Substitutions in a minibinder against a Xanthomonas hydroxylase

The target was the PKHD-type hydroxylase xcc-b100_1388 from Xanthomonas campestris pv. campestris.

Target sequence: MLLPIPDVLTPAQLSQLRERLDAADWADGRITAGHQSAQAKDNAQLPEDSPIAREASALVLDALSRSSTFFSAALPRRIYPPLFNRYSGGQSFGYHVDNAVRYDRSRGGADPVRTDVSATLFLSDPESYDGGELVIEDTYGTQSVKLPAGHLVIYPGTSLHKVMPVTRGTRVASFFWIQSMLRNDAQRRLLFELDVSIRRLTQDTPGHPSLIQLTGVYHNLLRQWADV

Starting minibinder: SDIEELRELIRDSQDRFLFRLILYFYGRNPNLPYLERFFRNRDYGEDQKRLVRIAFRLLRRAQ

Structure prediction before any mutation:
Amino acid sequence: MLLPIPDVLTPAQLSQLRERLDAADWADGRITAGHQSAQAKDNAQLPEDSPIAREASALVLDALSRSSTFFSAALPRRIYPPLFNRYSGGQSFGYHVDNAVRYDRSRGGADPVRTDVSATLFLSDPESYDGGELVIEDTYGTQSVKLPAGHLVIYPGTSLHKVMPVTRGTRVASFFWIQSMLRNDAQRRLLFELDVSIRRLTQDTPGHPSLIQLTGVYHNLLRQWADV
Amino acid sequence: SDIEELRELIRDSQDRFLFRLILYFYGRNPNLPYLERFFRNRDYGEDQKRLVRIAFRLLRRAQ
């Protein structure tokens, strides 16, 4: 499921985050690349062990934890600490598929995180740069994504994707992975659509007796499908 | 107290994320026996497992 999630950051949070990122020391983005990705990757990345990266990552995680749409759509079990990249001067990222597992070392160990869901949080205004679209291949064709600053997109971790060359300005983004309670993308989509429908009915006809049964169906499907 | 212990266990943004995730599911379905089993996860570290137990103890007292 490819899903844009608007306004994950408030303007104040976005401003605070960009202030820190704009002052950071950026490194060659290939430090996180796999074998295939290292040949295709041409960007800058914030070193994840730097103090600015840890502060910025915490700001993004706190914002995500306030998004009921993110919780409903991703059904997160584990989340890789958000990383940060930057594209300018014709930089790009060619077609690739992300690693199936990434190891979170931020808490002293090497905790595996399945990449069930990929996420990009846009941190540059789309009019401030040329190119830089996130292009995602799915079964039914190609999707091109370039969202306002503070907007998130999530998409399946199995997706072939690229970042188009940034030929003017600078594209700053956060990127990370979510190990979902559900491995299966189609099942995540069904539960998300069911949750949206239950919420709409709750707003339109509060106290409708079918809301109890529909909520029960949601949790029975979650119980059957969740990888616990 | 359980509130003091919770404050000591919440040390970073990952701990806050987990606590808010529990509150999210509780708000949608306050069936505590079901939710507590659902959050019983071998992939959590010992501090996270303790956070989950205390969070559900506090939710039970609030009902």

All structures and effects on binding described here were computed, and none was tested by experiment.

The first variant, L21F+D43A, was predicted to show far weaker binding than the starting design. In the binder's second helix, L21 lay against target F71 and P76, and the larger phenylalanine also reached target L75 and M181. In a binder loop, D43 had made a backbone hydrogen bond to target R78, whereas alanine made no lasting contact. Binder Y34 also lost its hold on target H219. The added nonpolar contact evidently did not compensate, although the pair could not show which substitution was responsible.

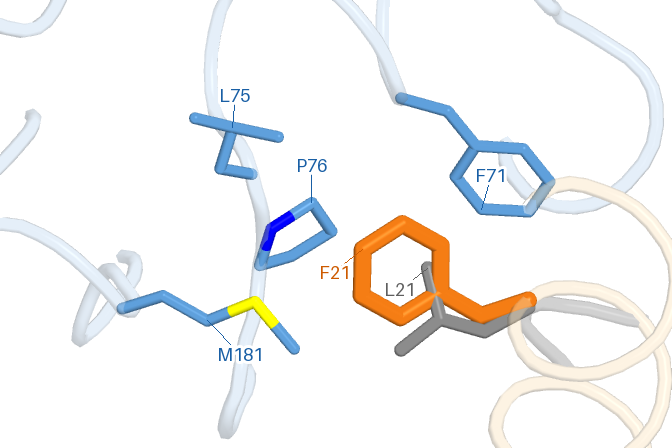
L21F among target F71, L75, P76 and M181, with the old side chain in gray, the new one in orange and target residues in blue. Here and below, any dashes link polar atoms that lie close in one sampled model; only those that persist from model to model count as bonds in the text.

The I10L+Y24H+F25R+R40Q variant bound far worse than the starting design in the model, and could not be placed reliably on the target. Binder I10 and R40 had made no steady contact, but Y24 had rested on target S68, F71 and S72, and F25 on target L75 and M181. Putting polar or charged groups against this largely nonpolar surface was a plausible cause.

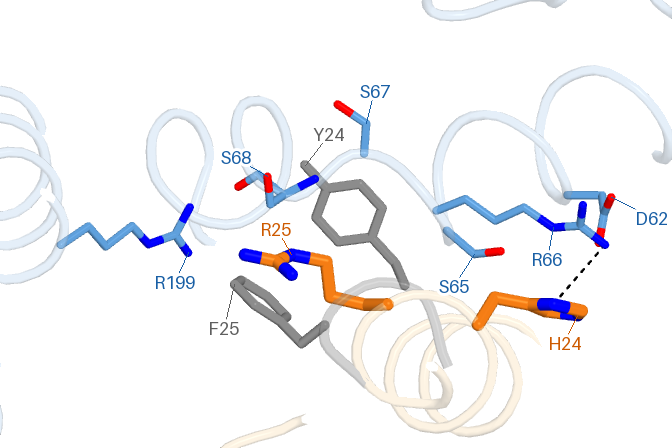
Y24H and F25R, with the old binder overlaid on the new pose, near target D62, S65, R66, S67, S68 and R199.

Taken together, S13Y+R20T+L21Y+Q48W appeared to disfavor predicted binding greatly, again leaving the binder's position uncertain. Binder Q48 had been outside the interface, while S13 had touched target A58 and L61, R20 target S65 and F71, and L21 target F71 and P76. Three changes along one face may have unseated the second helix, but no dependable new contacts were available to test that idea.

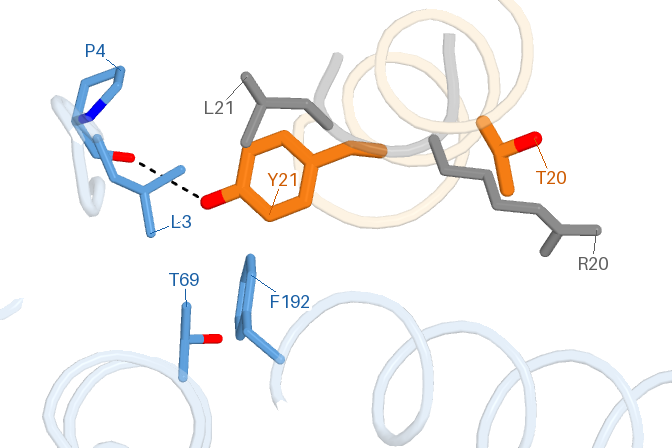
L21Y and R20T, with the old binder overlaid on the new pose, near target L3, P4, T69 and F192.

S13F+L21F probably weakened predicted affinity, so the starting design was retained. Binder F13 added target D62 to the contacts of serine, and F21 again reached target L75 and M181. However, binder F25 lost those same two residues, and Q14 moved off target L61. The larger rings may have gained their contacts at their neighbors' expense.

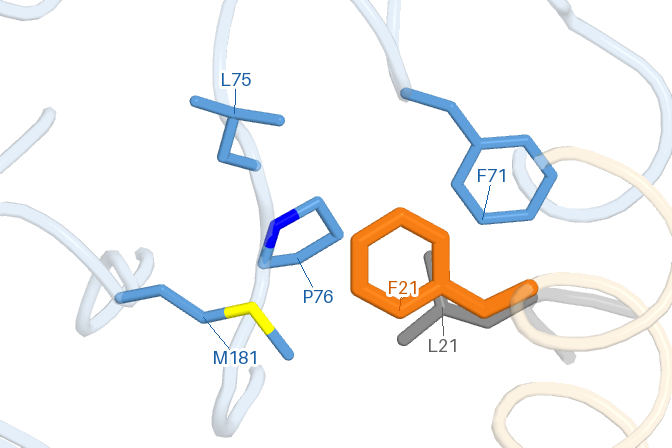
L21F beside target F71, L75, P76 and M181.

The S13P variant was expected to show stronger binding than the starting design, and became the best design so far. Serine had touched target A58 and L61, while proline touched only A58, and binder F25 gained contact with target L222. These small shifts did not clearly explain the gain. Position 13 begins the binder's second helix, where proline's restricted backbone is often favorable, so it may have steadied the helix.

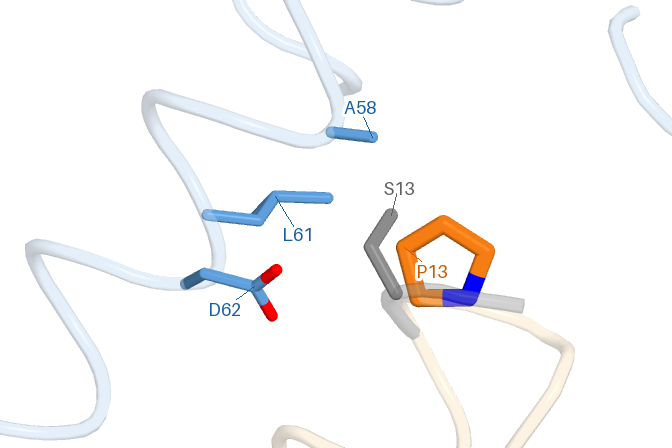
S13P beside target A58, L61 and D62.

The Y24F+N41R+Y44R+G45D variant was predicted to bind about as well as the best design so far, and was not kept. Binder F24 preserved tyrosine's contacts with target S68, F71 and S72, suggesting that the hydroxyl was dispensable. Binder positions 41 and 44 only grazed the target before and after. D45 formed a new salt bridge with target R107, while binder D43 lost its backbone hydrogen bond to target R78. Gains and losses may have canceled.

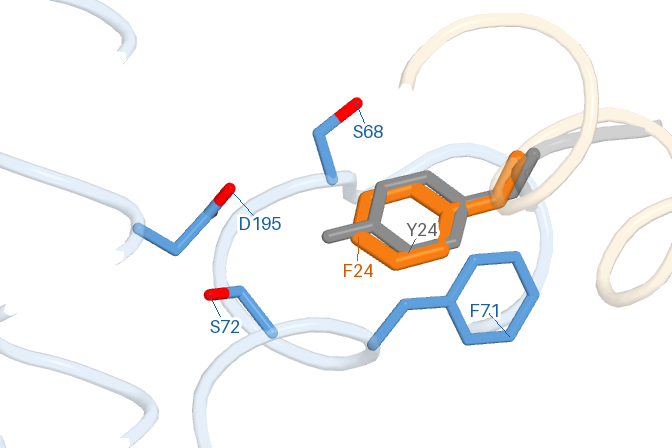
Y24F beside target S68, F71, S72 and D195.

As a group, L18M+L21F+Y24F+F38L appeared neutral for computed binding and was set aside. Binder position 18 stayed out of contact, F21 made its wider set of contacts, and F24 sat where tyrosine had. In the third helix, L38 held on to target M181 and L222 but, unlike phenylalanine, fell short of A226 and V228. Extra packing at one site may have offset less at another.

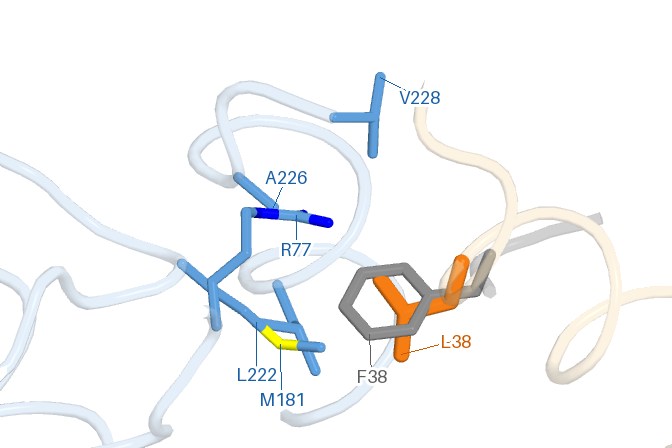
F38L beside target R77, M181, L222, A226 and V228.

Q14W+Q48E lowered the predicted affinity. Binder Q14 had lain against target L61 and hydrogen bonded to the backbone of target I79. Tryptophan lay along target R77, R78 and I79 without that bond. Binder position 48 merely brushed target R107 in either form, so losing the well-placed amide at position 14 was the likelier cause.

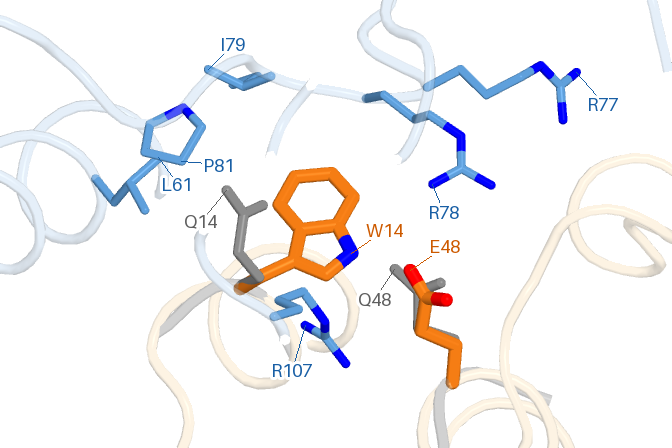
Q14W and Q48E with target L61, R77, R78, I79, P81 and R107.

Weaker binding than the best design so far was predicted for F17I+R20W. Binder F17 had contacted target L64, S65, F70, F71, P76 and I79, of which isoleucine kept only the last two. W20 lay against target S65 and F71 but lacked arginine's salt bridge to target D62 and hydrogen bond to S65. Binder R16 lost its bridge to D62 as well. Leaving that carboxylate without either partner may have mattered, though the two substitutions were not separated.

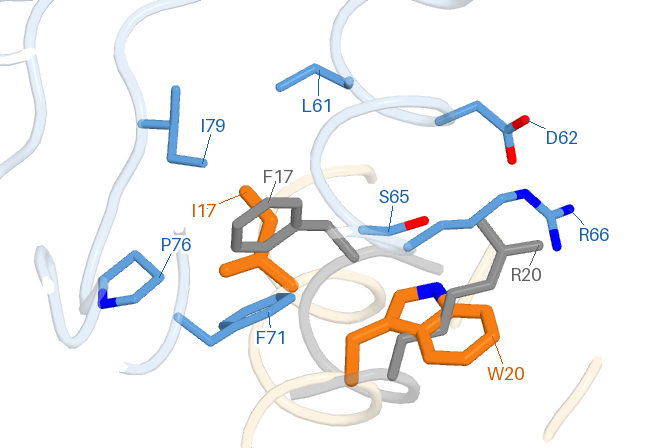
F17I and R20W with target L61, D62, S65, R66, F71, P76 and I79.

The R40Q+F56I variant bound about as well in the model and was not carried forward. Binder position 40, in the third helix, went from no steady contact to a glancing one with target V228, and position 56, in the fourth, remained clear of the target. Both presumably lay too far from the main interface to matter much.

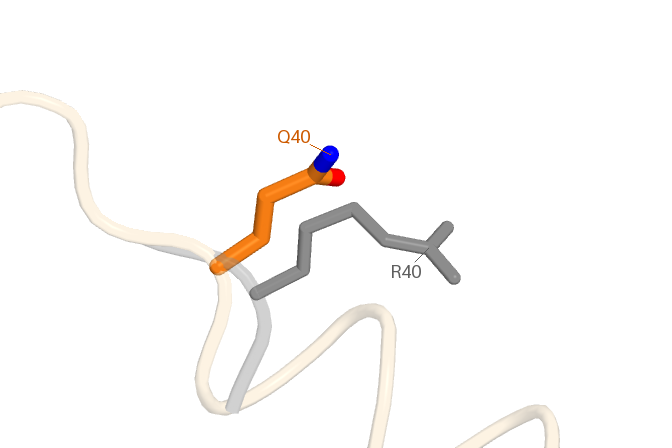
R40Q, with no target residue near enough to be drawn.

Taken on its own, R20Q appeared to disfavor predicted binding slightly. Glutamine still touched target S65 but gave up the hydrogen bond to it and the salt bridge to target D62. It also removed a positive charge from beside target R66, so arginine's attractions apparently outweighed that repulsion by a small margin.

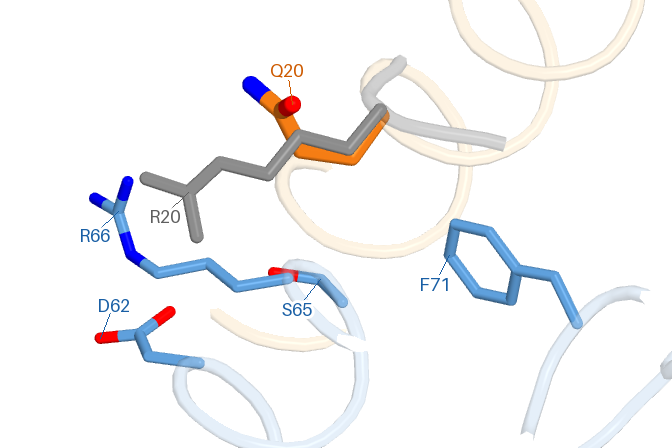
R20Q beside target D62, S65, R66 and F71.

L21F alone left the computed affinity essentially unchanged and was not adopted. The ring added target L75 and M181 to leucine's contacts with F71 and P76, but binder F39 lost contact with target M181, and R28 stopped packing against target R199. A longer list of neighbors at one position did not by itself make a better interface.

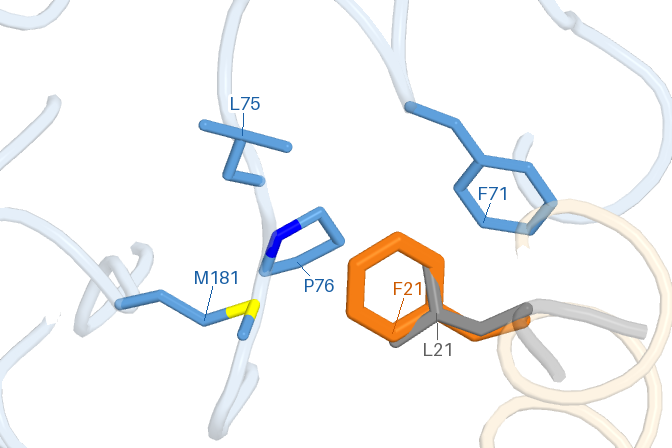
L21F with target F71, L75, P76 and M181.

The L21F+R42M variant was expected to show slightly stronger binding, and became the best design so far, with S13P retained. Binder F21 made the same contacts as before. In the loop after the third helix, R42 had made no steady contact, whereas methionine settled against target R77 and M181. Since L21F alone had been neutral, the gain probably came from R42M or from the pairing. A flexible, uncharged side chain can lie along methionine and the stem of an arginine without charge repulsion.

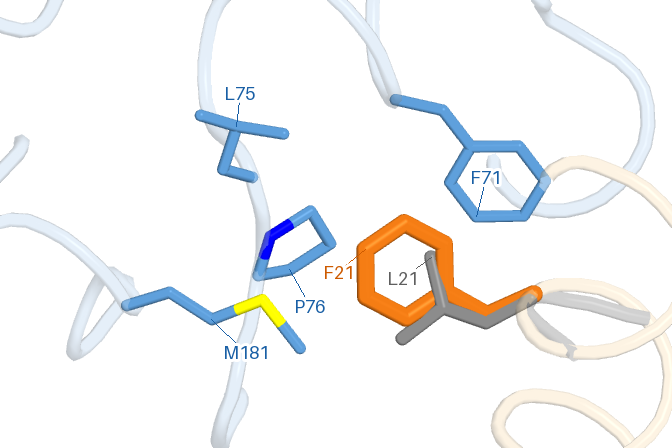
L21F among target F71, L75, P76 and M181.

The R20H+Y24D+N29G+D43E variant was predicted to bind far worse. Binder H20 lost the polar bonds to target D62 and S65, and G29 lost asparagine's hydrogen bond to target H219. D24 traded an aromatic ring for a hydrogen bond to target S68 and a salt bridge to R199, while E43 bridged to target R77 in place of the backbone bond to R78. The new salt bridges, perhaps too exposed to water to be worth much, did not rescue the variant, and no single substitution could be blamed.

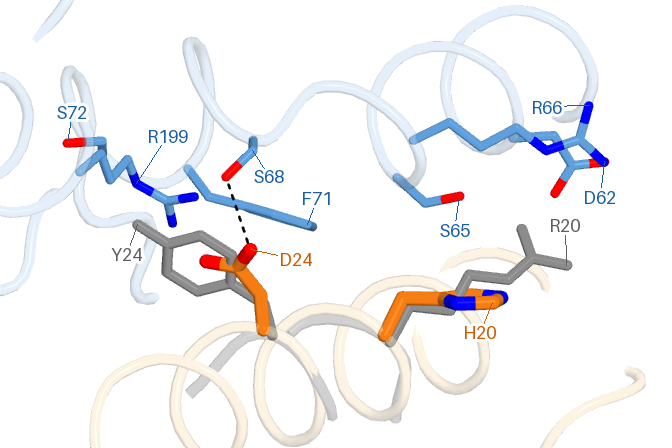
Y24D and R20H with target D62, S65, R66, S68, F71, S72 and R199.

Together, D15L+R16K appeared neutral for modeled binding and was not kept. Near the start of the second helix, leucine gave up the salt bridge to target R107, and lysine barely reached target D62, with which arginine had paired. Binder D47 took over the bridge to R107, which may have cushioned the loss.

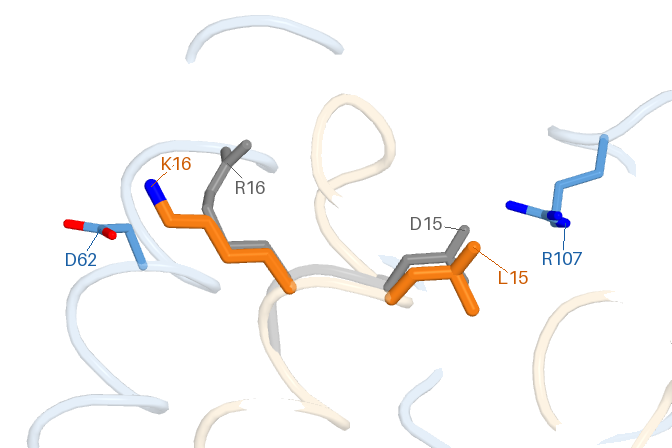
R16K and D15L with target D62 and R107.

F17V left predicted affinity about where it was, and the best design so far stood. Valine kept contact with target L61, S65 and F71 but gave up L64, F70, P76 and I79. The contacts did not explain why so much packing could go at no cost; a small nonpolar side chain apparently sufficed.

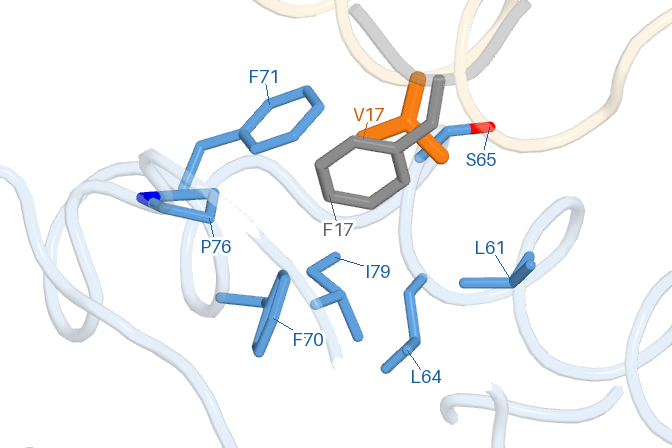
F17V with target L61, L64, S65, F70, F71, P76 and I79.

The F17V+Y24F+G27A+N41R variant was predicted to show slightly stronger binding than the best design so far, and replaced it. Binder V17 again touched target L61, S65 and F71, and F24 kept tyrosine's contacts. N41 had only grazed target V228, whereas arginine hydrogen bonded to the backbone of target R223. Binder position 27 stayed out of contact, but alanine favors a helix more than glycine does. Either the new bond or a firmer helix could have helped, although neither was isolated.

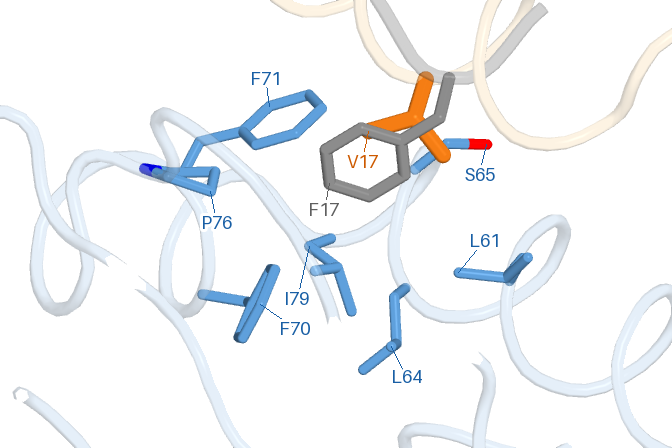
F17V among target L61, L64, S65, F70, F71, P76 and I79.

This variant was the best overall. It carried S13P+F17V+L21F+Y24F+G27A+N41R+R42M and was predicted, with a confidently modeled interface, to bind far better than the starting design.

Final minibinder: SDIEELRELIRDPQDRVLFRFILFFYARNPNLPYLERFFRRMDYGEDQKRLVRIAFRLLRRAQ

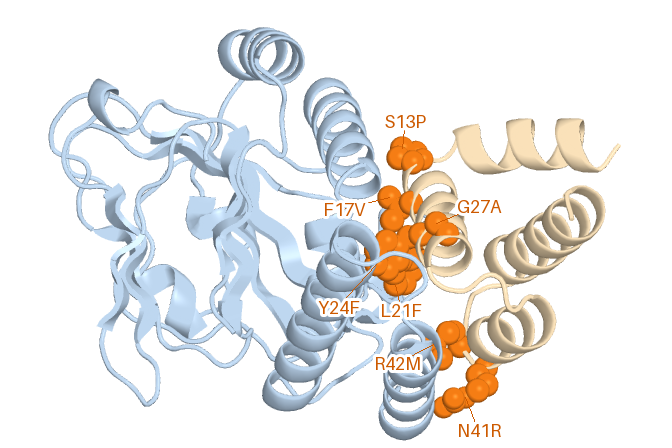
The final complex, with the target in pale blue, the binder in pale orange and side chains that differ from the start as orange spheres.

The predictions favored a binder whose second helix presented a nonpolar face to the patch around target F71. Valine or phenylalanine served at binder position 17, leucine or phenylalanine at 21, and tyrosine or phenylalanine at 24. Binder F25, F38, F39 and M42 extended this surface over target M181 and L222. Proline was favored at position 13, the start of the helix, and was the only substitution to improve predicted binding when tried alone.

Around that center, the favored designs kept polar partners: binder Q14 for the backbone of target I79, R20 for target D62 and S65, and N29 and Y34 for target H219. In the final design, binder R41 also reached the backbone of target R223, and the backbone of D43 bonded to target R77 and R78. The salt bridges of binder D15 and R16 appeared replaceable. The predictions argued against replacing R20 and, on the evidence of combined substitutions only, against charge at 24 or 25, bulky rings at 13 or 14, and changes to D43. Larger side chains and extra salt bridges were not favored merely for adding contacts.